The target is a BolA family transcriptional regulator from Marinicella.

Target sequence: MEPKIIEEKIKAHIDCDYIHVHSDDMRHYAATIVSPAFIGLNQLKRHRQIHQALGSVMGQEIHAMSIQAMTPDEYEQTHL

Starting minibinder: SELMEVYEEETPGKSAKQKISFLTTLLISLDPKEFSKEDLIDIRDIMADLRAKNRSAEVRELLREMERAYEKVAAANQ

This is the structural model for those sequences.
Amino acid sequence: MEPKIIEEKIKAHIDCDYIHVHSDDMRHYAATIVSPAFIGLNQLKRHRQIHQALGSVMGQEIHAMSIQAMTPDEYEQTHL
Amino acid sequence: SELMEVYEEETPGKSAKQKISFLTTLLISLDPKEFSKEDLIDIRDIMADLRAKNRSAEVRELLREMERAYEKVAAANQ
């Protein structure tokens, strides 16, 4: 599955300030997702939202995804 | 644990492949220290159950990937 399609699926359910998905093999993906929707959520709850946004694509088109899920403030702190 | 609560809430009605992909994603994404010893025991038991109940090459390929991710987390958690 093209990384851009995955980005669009996530954006359809999660308001993203920034999203980038890449893959070298179209089965294993790496994602950076920055969203104000993650404010007040721990990493497990953030992953839950992303898993829900992807639905059945997880386990079919996506074997696994390494996810870096941040709030806008967290992203700013790591990229100043 | 919160991890097992989320797993139990998200997986009813899901395929083996969806369960494996979800857990593998957590194992490769979270800091290994986020997993308690109880979490690791529970995940190991889930892997064994999924392996016993699913014989297809497709599911077993995903399980092999999950097992590799699990081993890395368990080693870092030692």

All the effects described here come from structures predicted by computer and evaluated at the interface, so neither structures nor outcomes are measurements.

We begin with S21M, F22W and I28V, all in the binder's second helix, and this mutant is predicted to bind far more weakly than the starting design. Ser21 hydrogen-bonds to the target's backbone at Gly59, Ile62 and His63. Methionine lies along that loop but cannot make those bonds. Trp22 keeps phenylalanine's contact with the target's His51 and adds His47, while Val28 loses the target's Met65. Nearby, the binder's Ser29 gives up a hydrogen bond, so the two bulkier residues may be displacing the helix. We keep the starting design as the baseline.

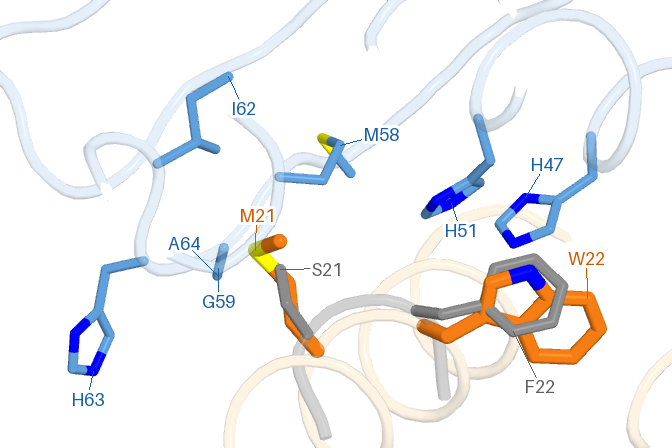
S21M and F22W near the target's His47, His51 and Met58 to Ala64, with old side chains in gray, new ones in orange and target residues in blue. Throughout, dashed lines are the polar contacts of just the one model drawn; some don't hold up in repeat predictions, and the text doesn't count them.

L30Q, in the loop after that helix, is predicted to diminish binding. Leucine rests against the target's Gln43 and His47, whereas glutamine only grazes Gln43 and Leu44, and the binder's Ser29 also loses touch with His47. The polar amide seems to fill this spot less well, and Leu30 stays.

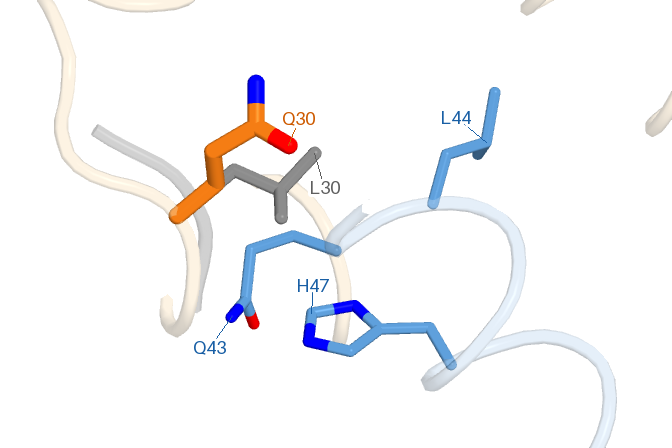
L30Q beside the target's Gln43, Leu44 and His47.

With L62R, in the fourth helix, predicted binding is improved. Leucine simply leans on the target's His63. Arginine keeps that contact and hydrogen-bonds to both His63 and the backbone of the target's Gly59, although the binder's Ser21 loses its own bond to Gly59. A long side chain tipped with hydrogen-bond donors plausibly suits this loop's exposed polar groups. This mutant becomes the baseline.

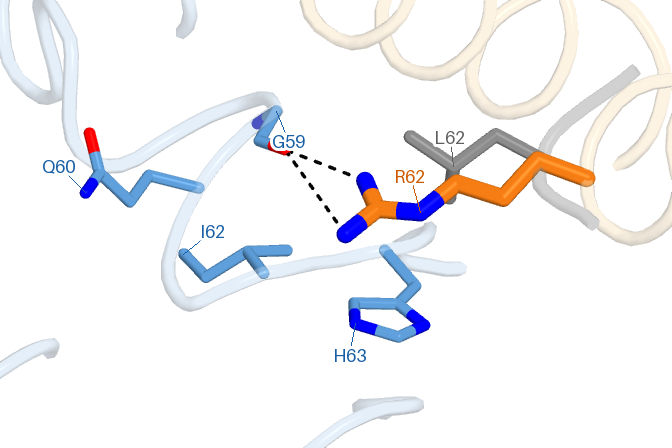
L62R with the target's Gly59, Gln60, Ile62 and His63.

Combining K17M, S21A and R62L leaves predicted binding essentially unchanged. In the second helix, Met17 sits more fully against the target's Gly59 than lysine does, and Ala21 keeps the target's Met58 while dropping serine's hydrogen bonds. Restoring Leu62 removes arginine's bonds too, but a salt bridge appears between the binder's Glu61 and the target's Arg27. Gains and losses may cancel, and the baseline stands.

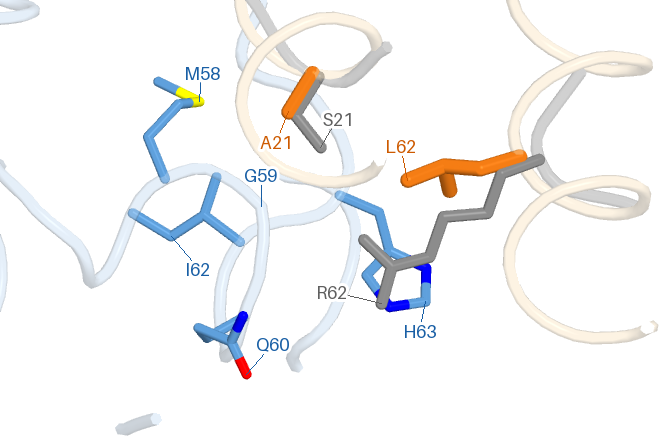
S21A and R62L around the target's Met58, Gly59, Gln60, Ile62 and His63.

V6L, in the first helix, ranks level with the baseline. Both side chains touch the target's Leu44 and Arg48. With the larger one, the binder's Leu3 reaches Leu44, but its Glu9, Glu10 and Leu26 lose some packing. The extra bulk appears only to redistribute contacts, so we keep valine.

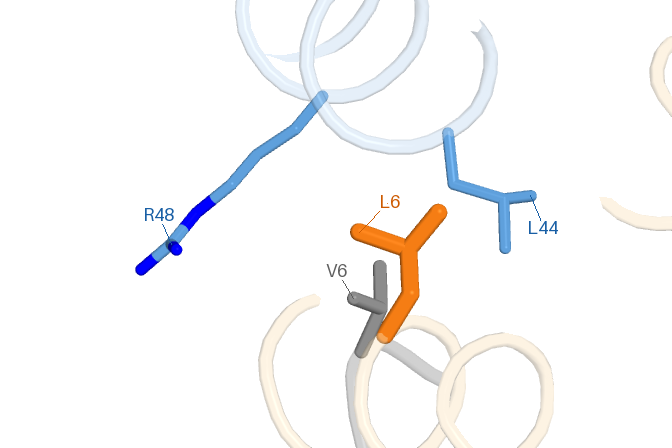
V6L against the target's Leu44 and Arg48.

Shortening an acid in the fourth helix, E65D, is expected to neither help nor hurt. Aspartate hydrogen-bonds to the target's His28 just as glutamate does, so either length seems to serve. Glu65 remains.

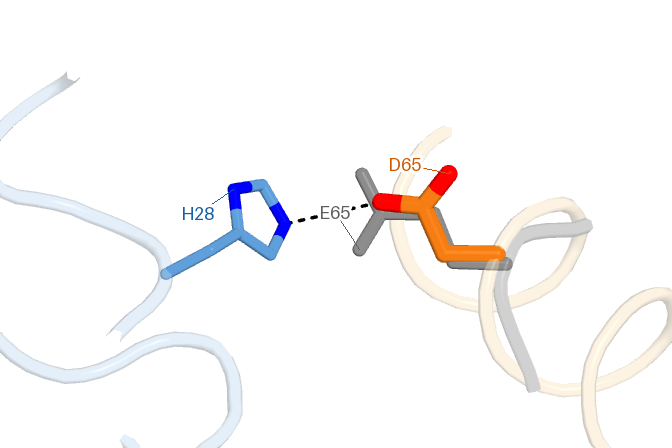
E65D next to the target's His28.

The mutant carrying V6D, L26V and S29M ranks far lower. Its placement on the target is too uncertain for us to read new contacts. In the baseline, Val6 and Leu26 both cover the target's Leu44, and Ser29 hydrogen-bonds to the target's backbone at Met65 and Ile67. Adding a charge, trimming a leucine and replacing a small hydroxyl side chain could each do damage, and we cannot separate them. None is kept.

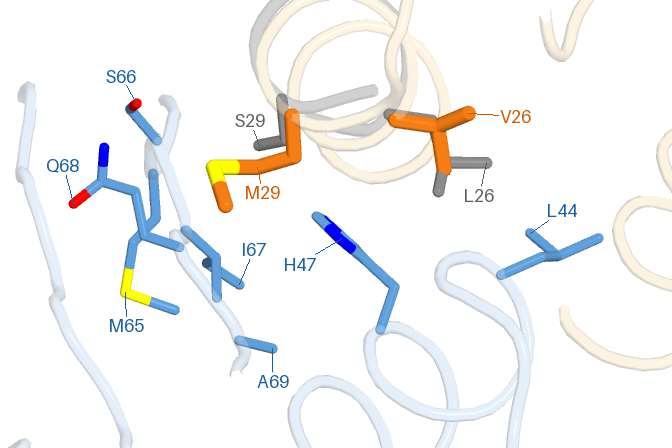
S29M and L26V with the target's Leu44, His47 and Met65 to Ala69.

Together, E9K, Q18R and L26K are predicted to diminish binding sharply. In the first helix, Glu9 forms a salt bridge with the target's Arg48, and lysine, bearing the same charge as that arginine, makes no lasting contact. In the second, Arg18 turns a glancing touch into hydrogen bonds with the target's backbone at Gly55 and Met58, and Lys26 still lies against the target's Leu44 and His47. The binder's Val6 loses its contacts, however. Added positive charge near Arg48 may be loosening the first helix, and we set this mutant aside.

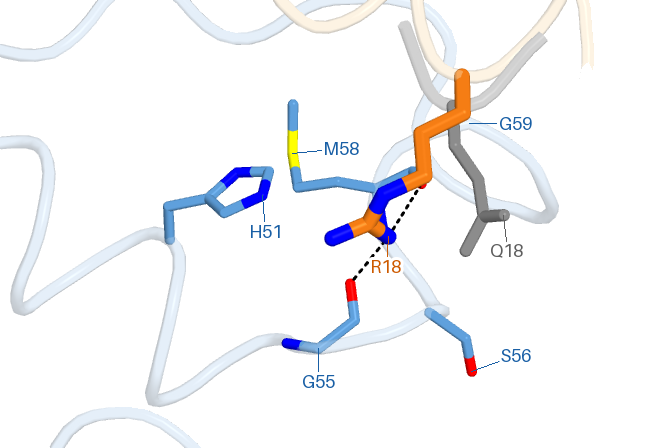
Q18R near the target's His51, Gly55, Ser56, Met58 and Gly59.

For S21N, F22W and I28S, predicted binding is greatly reduced. The original residues touch the target's Met58, His51, Met65 and Ser66, but none of the replacements holds onto the target, and the binder's Thr24 and Ser29 lose contacts too. Both mutants containing Trp22 fare badly, which casts suspicion on its size without isolating it. The baseline is unchanged.

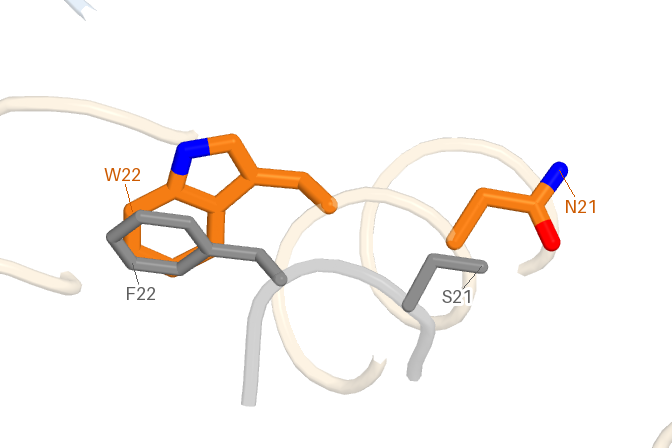
S21N and F22W, with the old binder laid onto the new pose and no target residue near enough to draw.

L30M is expected to hurt. Methionine keeps the target's Gln43 but trades His47 for Leu44, and the binder's Glu10 loses its salt bridge to the target's Arg48 while gaining a hydrogen bond to His51. Like glutamine, methionine misses His47, suggesting that leucine's branched shape matters as well as its hydrophobicity. We keep leucine.

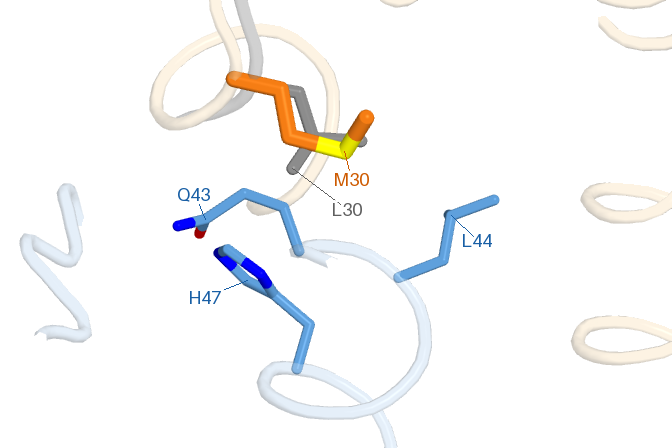
L30M beside the target's Gln43, Leu44 and His47.

L26E makes no real difference to predicted binding. Leucine sits against the target's Leu44 and His47. Glutamate gives up Leu44 but hydrogen-bonds to His47 and His51, so polar bonds to the histidines apparently make up for lost hydrophobic contact. With no net gain, Leu26 stays.

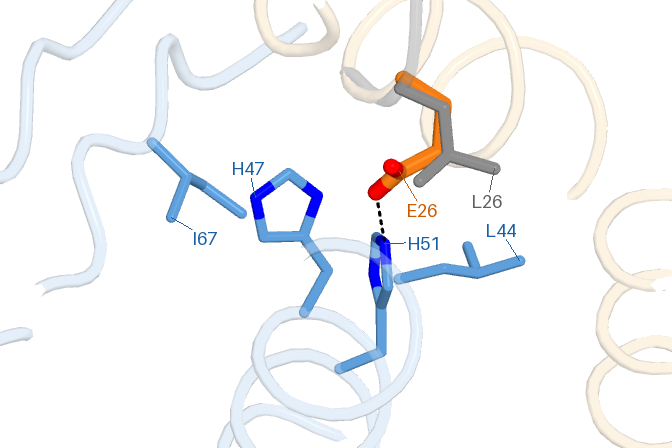
L26E among the target's Leu44, His47, His51 and Ile67.

On its own, I28V ranks about the same as the baseline and is not adopted. The shorter side chain keeps the target's Ser66 and loses Met65, a contact that seems dispensable. This points toward the methionine or tryptophan as the trouble in our first mutant.

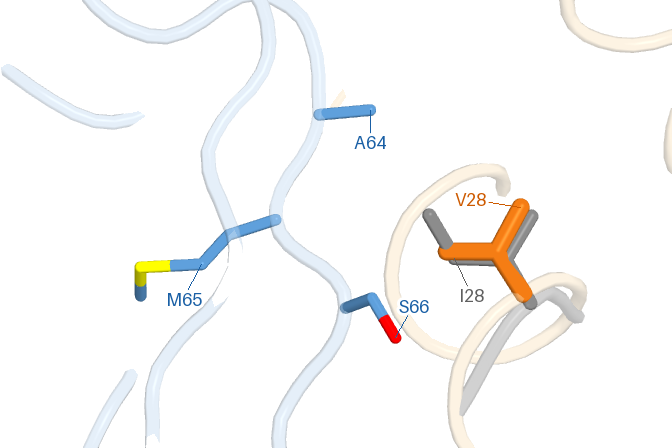
I28V along the target's Ala64, Met65 and Ser66.

The mutant with S21A, K37R and D42F is predicted to bind more tightly. Ala21 stays against the target's Met58 and loses serine's hydrogen bonds to the backbone of Ile62 and His63. Positions 37 and 42, in the binder's third helix, have no stable target contact before or after. The contacts do not explain the gain. Alanine favors helices and may steady this one, but no mutation here can be credited individually. All three enter the baseline.

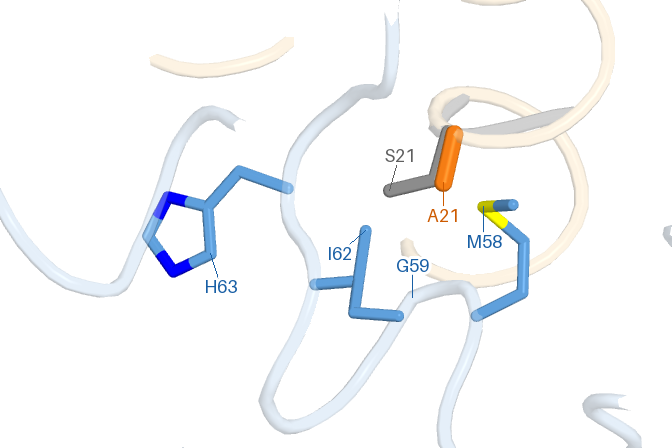
S21A near the target's Met58, Gly59, Ile62 and His63.

S29H is expected to hurt a great deal. Serine, at the end of the second helix, tucks against the target's His47 and Ile67 and hydrogen-bonds to the backbone of Met65 and Ile67. Histidine keeps the Ile67 bond and forms new ones to the target's Gln43, but loses Met65 and His47, and neighboring contacts rearrange. The ring is probably too large for this site, which would also fit the result for the mutant containing Met29. Serine stays.

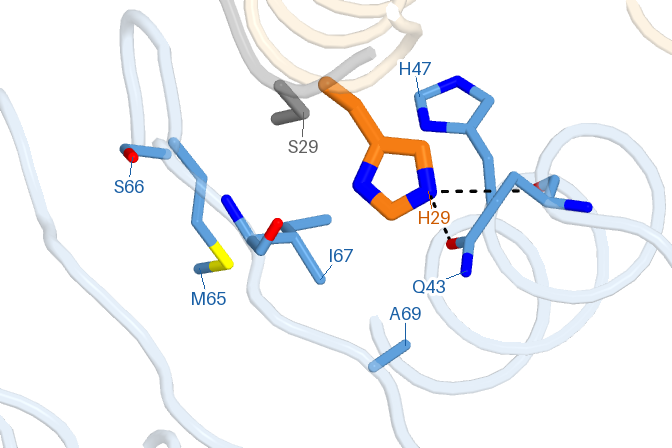
S29H with the target's Gln43, His47, Met65, Ser66, Ile67 and Ala69.

With L30Q, E34Q and E65Y, predicted binding holds steady. The loop residues Leu30 and Glu34 both touch the target's Gln43, and neither glutamine settles against the target. Tyr65 replaces a hydrogen bond to the target's His28 with packing, while the binder's Phe22 and Thr25 pick up the target's His47. Since L30Q alone ranks lower in an earlier baseline, something may be compensating here, though we cannot say what. We keep the baseline.

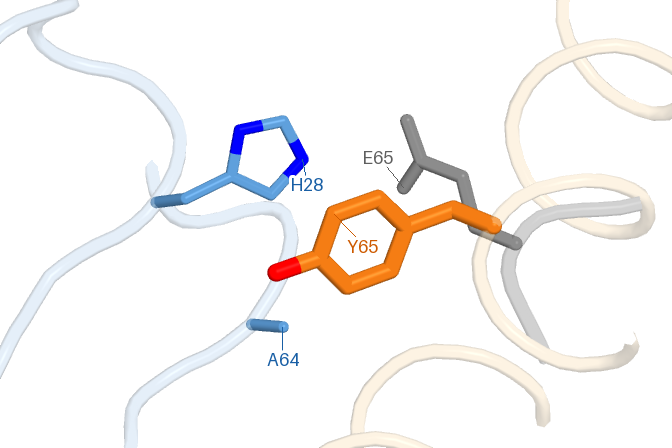
E65Y near the target's His28 and Ala64.

Reversing a charge with E34R also leaves the ranking about where it is. Glutamate rests against the target's Gln43, and arginine merely brushes it. This loop contact appears to contribute little, and Glu34 is retained.

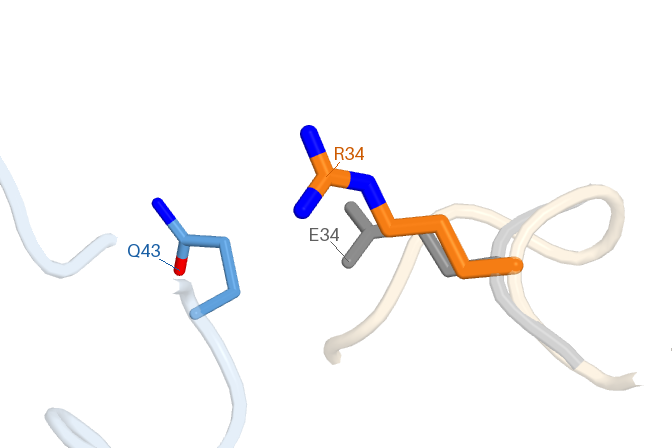
E34R beside the target's Gln43.

E9M, F22I and L26R together are predicted to weaken binding. Met9 cannot form glutamate's salt bridge to the target's Arg48, and the binder's Glu10 loses its hold on Arg48 and Gln52. Ile22 still meets the target's His51, but Arg26 only skims Leu44, His47, Arg48 and His51. As in the mutant with Lys9 and Lys26, removing an acid and adding a base near Arg48 is a plausible cause. None of these is carried forward.

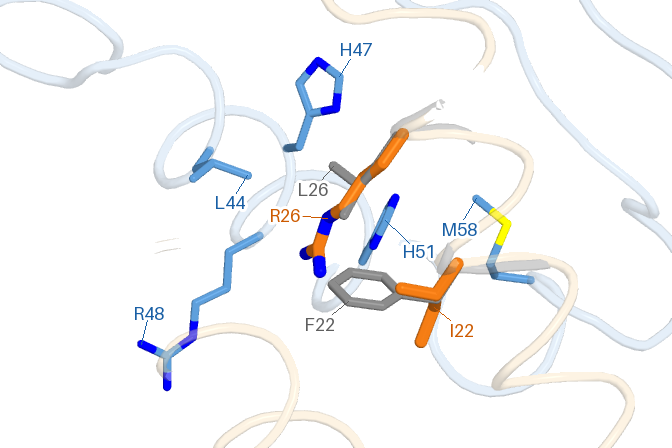
L26R and F22I with the target's Leu44, His47, Arg48, His51 and Met58.

Under E9D, predicted binding is unchanged. Aspartate loses glutamate's packing against the target's Arg48 but preserves the salt bridge, suggesting that charge matters more than length here. Glu9 stays.

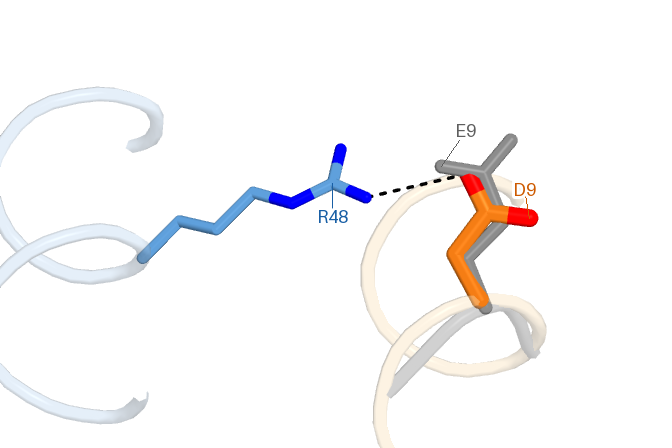
E9D facing the target's Arg48.

F22L ranks alongside the baseline and is not adopted. Leucine contacts the target's His51 as phenylalanine does, so an aromatic ring seems unnecessary at this position.

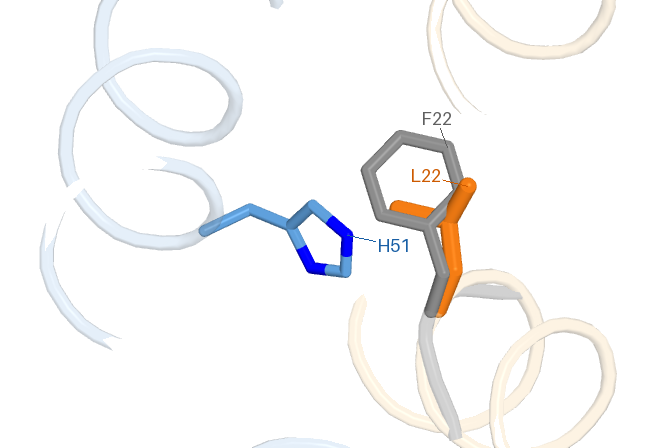
F22L against the target's His51.

The best design overall carries S21A, K37R, D42F and L62R. It ranks far higher than the starting design, and its interface is predicted with confidence.

Final sequence: SELMEVYEEETPGKSAKQKIAFLTTLLISLDPKEFSREDLIFIRDIMADLRAKNRSAEVRERLREMERAYEKVAAANQ

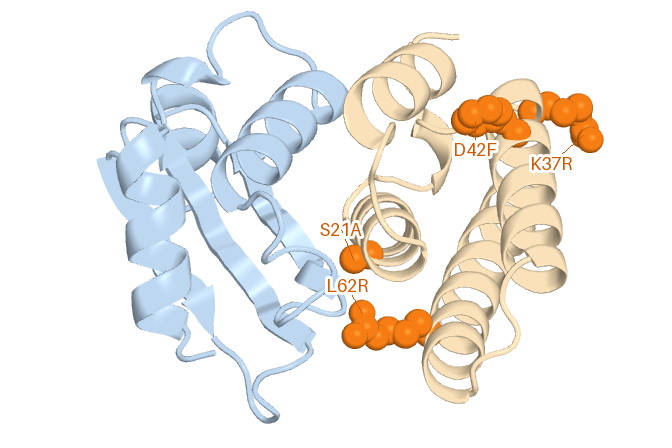
The final complex, with the target in pale blue, the binder in pale orange and side chains that differ from the start as orange spheres.

So what does this target want? The predictions favor a binder whose second helix lies close against it, with a small serine at 29 bonding, alongside Thr25, to the backbone of the target's Met65 to Ile67 strand. They favor a small residue at binder position 21, phenylalanine or leucine at 22, and leucine at 30. Position 26 accepts leucine or a glutamate that bonds to the target's histidines. In the first helix, they favor acids at 9 and 10 facing the target's Arg48, with valine or leucine at 6 covering its Leu44. Arginine at binder position 62 is expected to help by bonding to the target's Gly59 and His63, while binder positions 28, 34 and 65 tolerate some change.

The clearest thing to avoid is bulk at binder position 29, followed by glutamine or methionine at 30. On the less certain evidence of combined mutations, the predictions also disfavor enlarging 21 and 22 together, and placing positive charge near the target's Arg48.